# Editing a minibinder against a HAD hydrolase

The target is the HAD hydrolase, family IA, variant 3, from Corynebacterium durum.

Target sequence: MTAYLFDLYGVLLKVQEEGALCDIERAVGAGPEIWETYWEFRYDLDAGLITEQEYWEKFRQALNLPPFDVDAVIDVDYSGWVVPDEEMIAYVTGLVEQGERVGLLSNIPRGLAERVLKEHTWLDRFAAVTLSCDLGVAKPQQGAFQAALQNLGSVPKDTVFFDDNPDNVAAARALGITGVVFRNIDDVKDEVERNF

Starting binder sequence: MALSSSERREFARRLDYYVEELKRELERLSSSSSDSSSGRGRRYPDSQFLRQLSHFLRDAFSSDGSESDFERVLSRALRYFRVFVRGRFSL

All structures and outcomes here are model predictions, untested by experiment.

## Ser37Thr + Arg43His + Gln48Tyr + Arg88His

With these edits, the binder is predicted to grip the target worse than the starting design. Position 88 lies in binder helix 3 and the others in helix 2. Neither design can be placed reliably on the target, so contacts cannot explain the drop. The start remains the running best.

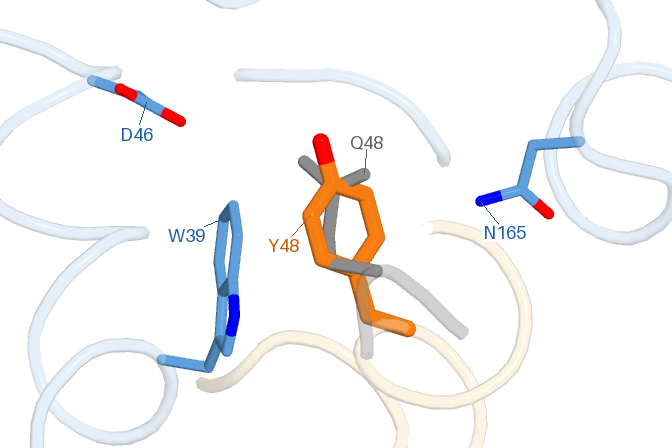
Binder edit Gln48Tyr, with the old side chain gray, the new one orange, and target Trp39, Asp46 and Asn165 blue. Here and below, any dashes link polar atoms that lie close in one sampled model; a bond that most other predictions lack is treated as absent in the text.

## Ser38Leu + Phe56Arg + Arg79Met + Gly87Glu

Per the model, binding after these edits moves downward relative to the running best. Binder helix 2 trades an aromatic ring for a positive charge, while helix 3 becomes more acidic. No dependable binding mode emerges to explain the result, and the edits are dropped.

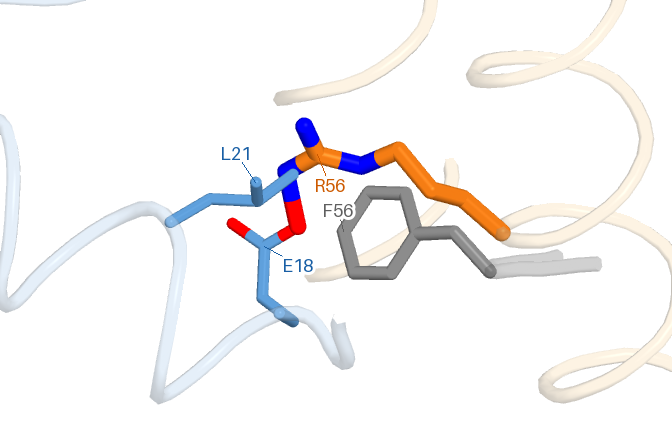
Binder edit Phe56Arg with target Glu18 and Leu21.

## Arg51Gln + Phe56Leu + Arg79Ala

It seems from the prediction that this mutant binds less strongly than the running best. It shrinks side chains in binder helices 2 and 3 and removes positive charge, but its placement remains uncertain and no single edit can be blamed. The start stays.

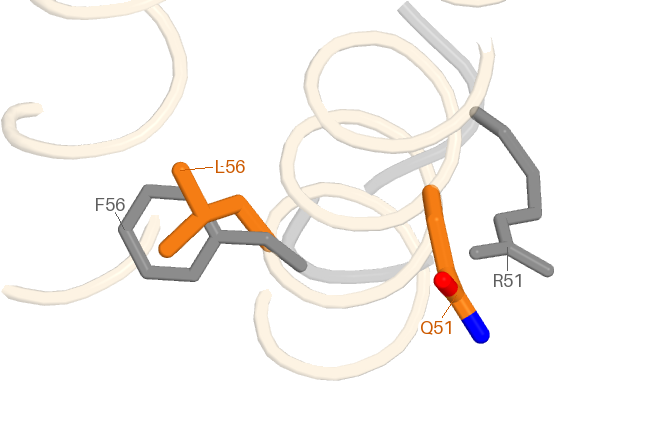
Binder edits Arg51Gln + Phe56Leu, with the old binder overlaid on the new pose.

## Arg43Gln

The Arg43Gln mutant's modelled grip is tighter than before, and it becomes the running best. The binder now takes a defined position on the target, yet its Gln43, in helix 2, makes no lasting contact there. Removing a charge from an arginine-rich stretch may help the binder's own shape, but the contacts do not explain the gain.

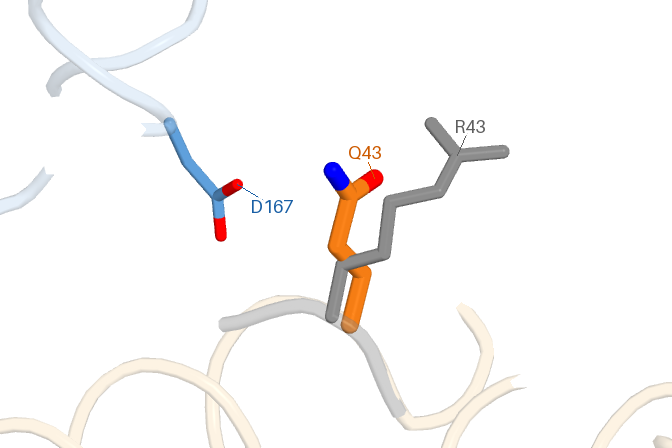
Binder edit Arg43Gln with target Asp167.

## Asp16Arg + Pro45Val + Gln48Glu + Phe49Tyr

It would seem that these edits leave predicted affinity far lower. In the running best, binder Asp16 in helix 1 forms a salt bridge with target Arg183. Binder Pro45 rests against target Trp39 and Glu40, while binder Gln48 and, faintly, Phe49 also meet that tryptophan.

The mutant loses its defined placement and is discarded. Repulsion is a possible contributor, since binder Arg16 would face another arginine and binder Glu48 an acidic surface.

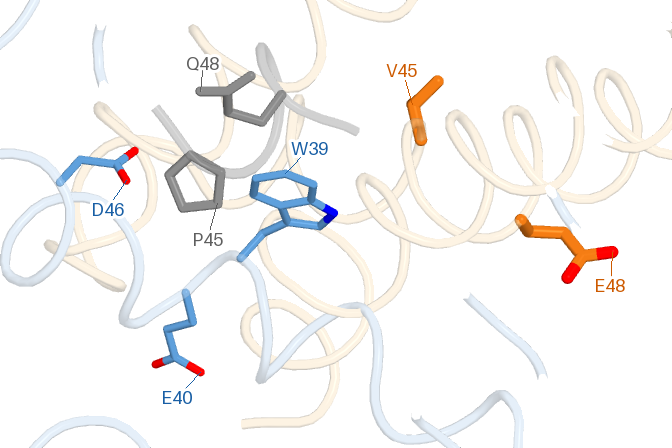
Binder edits Gln48Glu + Pro45Val overlaid on the earlier pose, with target Trp39, Glu40 and Asp46.

## Asp69Arg

With Asp69Arg, the model suggests, the binder may well bind far less avidly. Binder Asp69, in helix 3, has no persistent target partner, so lost contacts at that position cannot explain why the placement becomes unreliable. The charge reversal may act through the binder's fold. The aspartate stays.

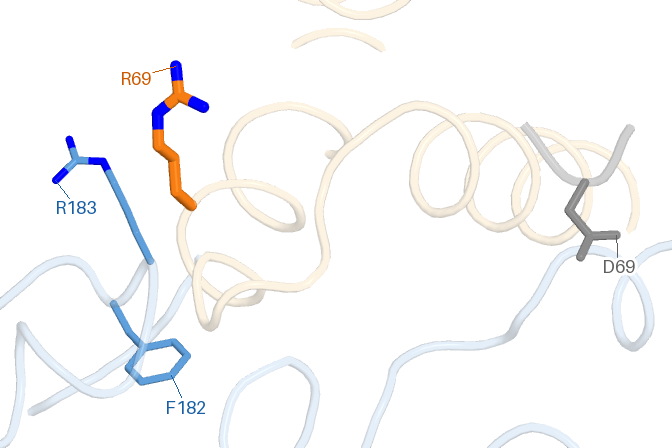
Binder edit Asp69Arg overlaid on the earlier pose, with target Phe182 and Arg183.

## Gln43His + Gln48Leu + Arg79Ile

With these edits, the binder is expected to grip far worse. Beforehand, binder Gln48 lies against target Trp39 and binder Arg79 against target Pro32; afterward, no clear arrangement remains. The mutant also gives up the binder's helpful Gln43, so the loss need not arise at the interface. None of the edits is kept.

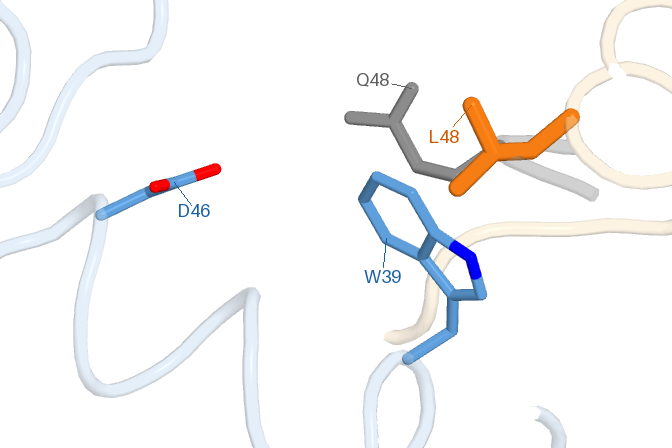
Binder edit Gln48Leu with target Trp39 and Asp46.

## Asp16Glu + Phe56Tyr + Arg76Val

Per the model, binding after these edits moves neither up nor down appreciably. Binder Tyr56 keeps phenylalanine's contacts with target Glu18 and Leu21, reaches target Gln16 and Glu17, and hydrogen-bonds to the Gln16 backbone. However, binder Val76 loses arginine's salt bridge to target Glu18, and binder Glu16 lets go of target Arg183.

Other contacts also shift, including loss of the salt bridge from binder Lys23 to target Asp167. Gains and losses plausibly cancel, and the running best stands.

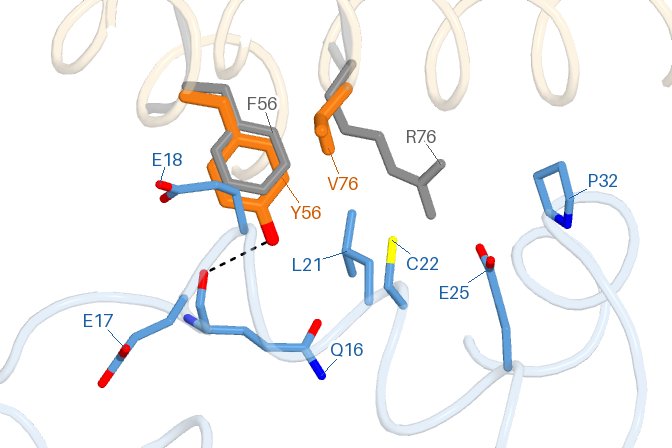
Binder edits Phe56Tyr + Arg76Val with target Gln16, Glu17, Glu18 and Leu21.

## Asp16Gln + Gln52Phe + Arg79Met + Phe84His

It seems that this mutant binds far less strongly in the model. Binder Gln52, in helix 2, hydrogen-bonds to the backbone of target Gln16, which a phenylalanine side chain cannot do. Binder Asp16, Arg79 and Phe84 meet target Arg183, Pro32 and Glu36, respectively. The mutant has no trustworthy placement to show which change matters, and is set aside.

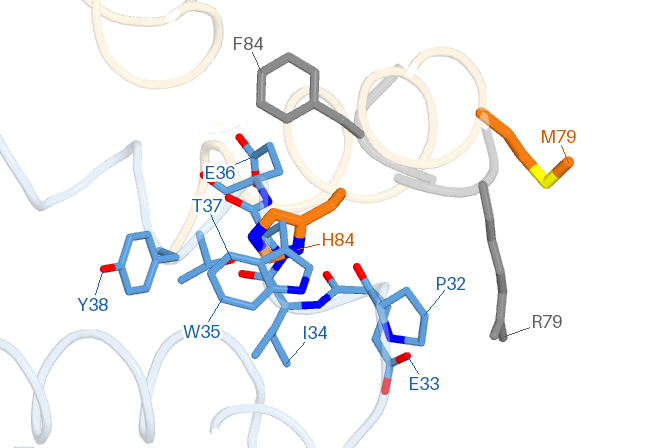
Binder edits Phe84His + Arg79Met overlaid on the earlier pose, with target Pro32, Trp35 and Glu36.

## Phe49Leu + His55Glu + Arg76Gln

This mutant's computed grip is far looser than before. Binder His55, in helix 2, touches target Val15 and hydrogen-bonds to target Asp164, so glutamate there would set acid against acid. Binder Gln76 cannot keep the salt bridge to target Glu18, while binder Phe49 has only a glancing contact with target Trp39 to lose. Poorer charge matching may be why the binding mode becomes uncertain. The edits are dropped.

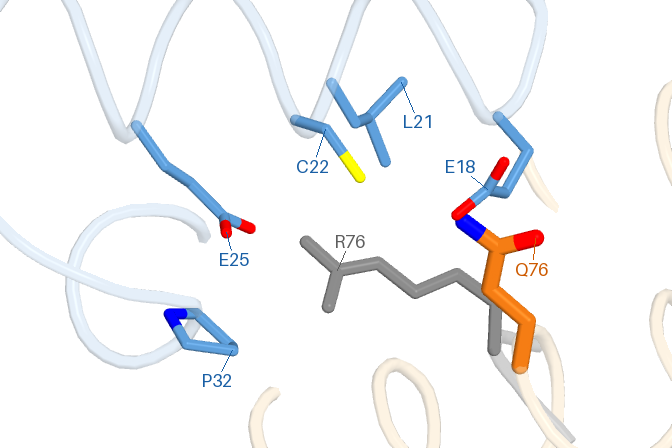
Binder edit Arg76Gln overlaid on the earlier pose, with target Glu18, Cys22 and Glu25.

## Ser47Asp

It would seem that Ser47Asp leaves modelled affinity far lower. Binder Ser47, in helix 2, hydrogen-bonds to target Asn165 and Asp167. A small hydroxyl can donate a hydrogen bond to a carboxylate, whereas aspartate cannot and would repel it. This likely explains why a single edit unsettles the whole complex. Serine stays.

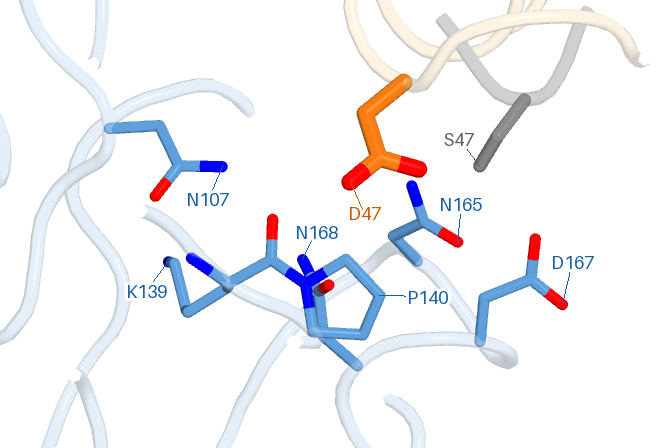
Binder edit Ser47Asp overlaid on the earlier pose, with target Lys139, Asn165 and Asp167.

## Asp16Leu + Phe56Leu + Arg79Ala

With these edits, the binder may well bind far more avidly, according to the model, and the mutant becomes the running best. Binder Leu56 still lies against target Glu18 and Leu21, and binder Ala79 against target Pro32, so smaller nonpolar side chains appear sufficient. Binder Leu16 gives up the salt bridge to target Arg183 and finds no regular partner.

Elsewhere, binder Lys23 trades its salt bridge with target Asp167 for contact with target Pro166. Binder Glu27 gains a backbone hydrogen bond with target Asp167 and touches target Ala170. Binder Gln52 and Phe84 release target Gln16 and Glu36, respectively. The binder may be seating itself better, though no edit can take sole credit.

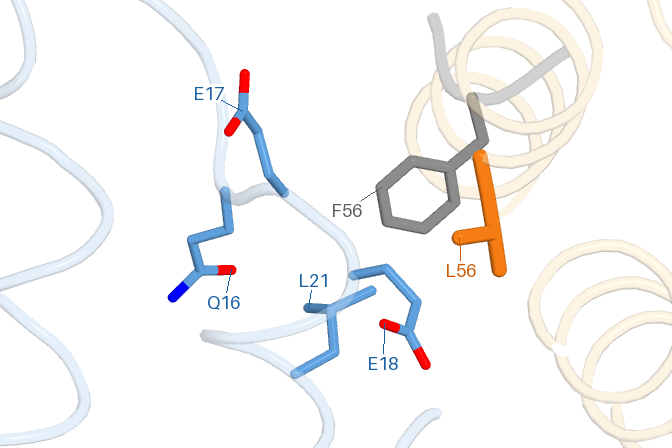
Binder edit Phe56Leu with target Gln16, Glu17, Glu18 and Leu21.

## Pro45Ala + Phe49Gln + Arg51Gln + Val73Ile

With these edits, the binder is predicted to grip better, and all are carried forward. Binder Gln51 replaces arginine's salt bridge to target Asp164 with hydrogen bonds to that residue's side chain and backbone, while losing a bond to the backbone of target Tyr9. Binder Gln49 stays against target Trp35 and Glu36 but leaves target Trp39, which binder Tyr44 now touches.

Binder Ala45 retains contact with target Trp39 and Glu40, and binder Ile73 with target Glu18. Alanine may suit helix 2 better than proline, but the edits' contributions cannot be separated.

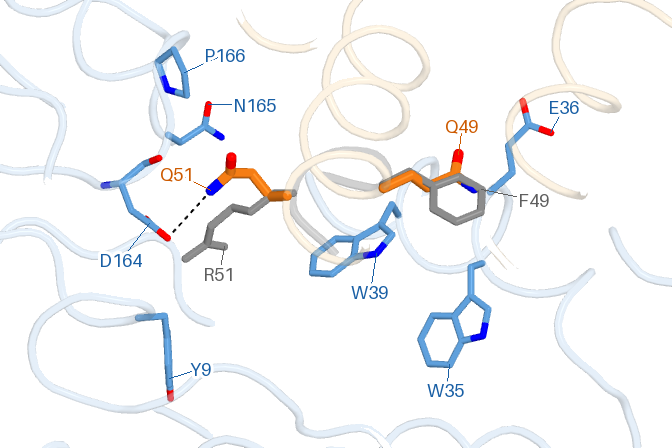
Binder edits Arg51Gln + Phe49Gln with target Trp35, Glu36, Asp164 and Asn165.

## Lys23Met + Tyr44Arg + Arg76Asn + Tyr80Trp

Per the model, binding after these edits moves sharply downward. Binder Tyr44 nestles against target Trp39, Arg42 and Tyr43 and hydrogen-bonds to target Asp46 and Asn107. Binder Tyr80 similarly meets target Leu21, Pro32 and Trp35 and bonds to target Glu25 and Trp35. Neither replacement offers tyrosine's pairing of ring and hydroxyl, a plausible reason the defined placement disappears.

The edits also remove binder Arg76, now salt-bridged to target Glu25, and binder Lys23, which touches target Pro166. The running best is unchanged.

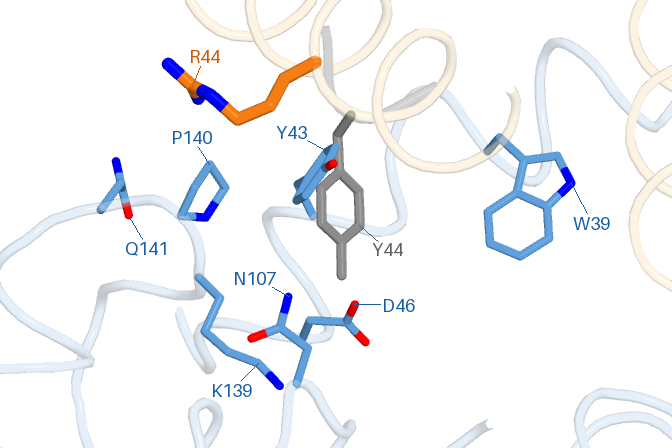
Binder edit Tyr44Arg with target Trp39, Tyr43, Asp46 and Asn107.

## Glu27Ile + Gln49Met + Leu56Ile + Arg72Asn

It seems from the prediction that this mutant binds about as strongly as the running best. Binder Met49 adds contact with target Trp39, while binder Ile27 loses target Ala170 and the backbone hydrogen bond with target Asp167. Binder Ile56 only grazes target Leu21, and binder positions 56, 72 and 73 all release target Glu18, ending a salt bridge. These contacts appear replaceable in this combination, but the edits are not adopted.

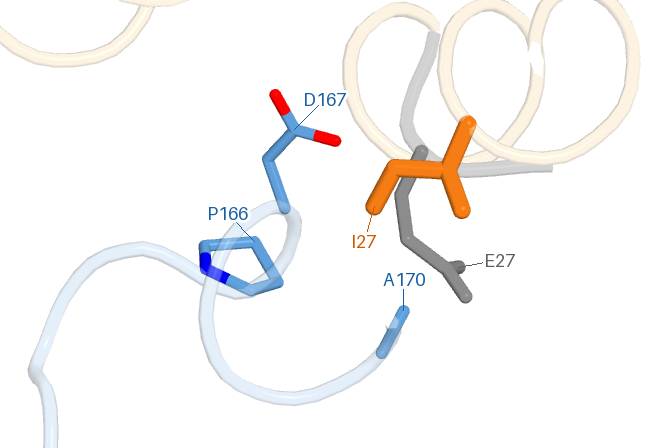
Binder edit Glu27Ile with target Pro166, Asp167 and Ala170.

## Arg40Gln + Gln49Leu + Arg72Glu

This mutant's predicted grip is looser than before. Binder Gln40 stays against target Tyr43 and hydrogen-bonds to target Gln141, and binder Leu49 reaches target Trp39 as binder Tyr44 leaves it. Binder Glu72, however, turns the salt bridge with target Glu18 into a meeting of like charges. Since the previous mutant tolerates neutral asparagine there, repulsion may cost more than losing the bridge, although accompanying edits cloud the comparison. The mutant is not kept.

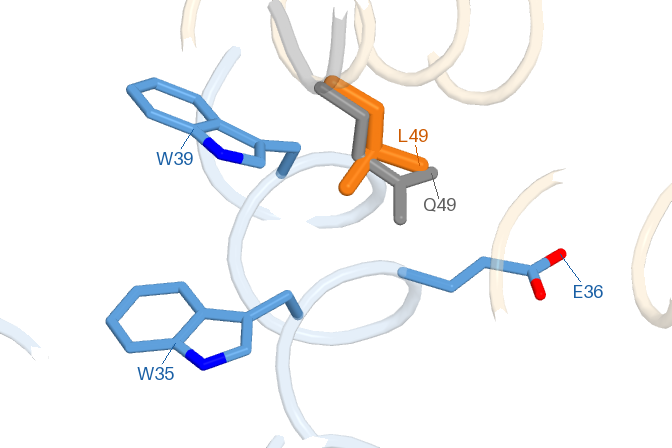
Binder edit Gln49Leu with target Trp35, Glu36 and Trp39.

## The final design

The overall best carries Asp16Leu + Arg43Gln + Pro45Ala + Phe49Gln + Arg51Gln + Phe56Leu + Val73Ile + Arg79Ala. It is predicted to bind far better than the start, through a confidently modelled interface. It includes Arg51Gln + Phe56Leu + Arg79Ala, a set that worsens the starting design, which suggests that an edit's value depends on the surrounding sequence.

Final binder sequence: MALSSSERREFARRLLYYVEELKRELERLSSSSSDSSSGRGRQYADSQQLQQLSHLLRDAFSSDGSESDFERILSRALAYFRVFVRGRFSL

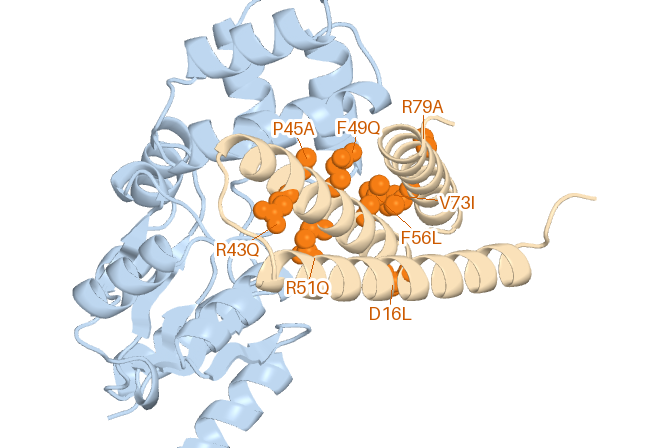
The final complex, with the target pale blue, the binder pale orange, and side chains that differ from the start as orange spheres.

## What this target wants from a binder

The predictions favor a binder that covers the target's Leu21, Pro32, Trp35 and Trp39 while offering hydrogen bonds to the surrounding acidic residues. Tyrosines at binder positions 44 and 80 do both jobs. Around target Asp164, Asn165 and Asp167, the favored design presents polar donors, binder Ser47, Gln51 and His55, while binder Lys23 and Glu27 rest against target Pro166.

Binder glutamines 48, 49 and 52 line the target's tryptophans, and modest nonpolar side chains suffice at binder Ala45, Leu56, Ile73 and Ala79. Binder arginines 72, 76 and 88 pair with target Glu18, Glu25 and Glu36, respectively.

The predictions disfavor new acids facing the target's acids, most clearly at binder position 47 and more tentatively at 48, 55 and 72. They also favor binder Gln43 and Asp69 over arginine, even though neither holds a lasting contact with the target.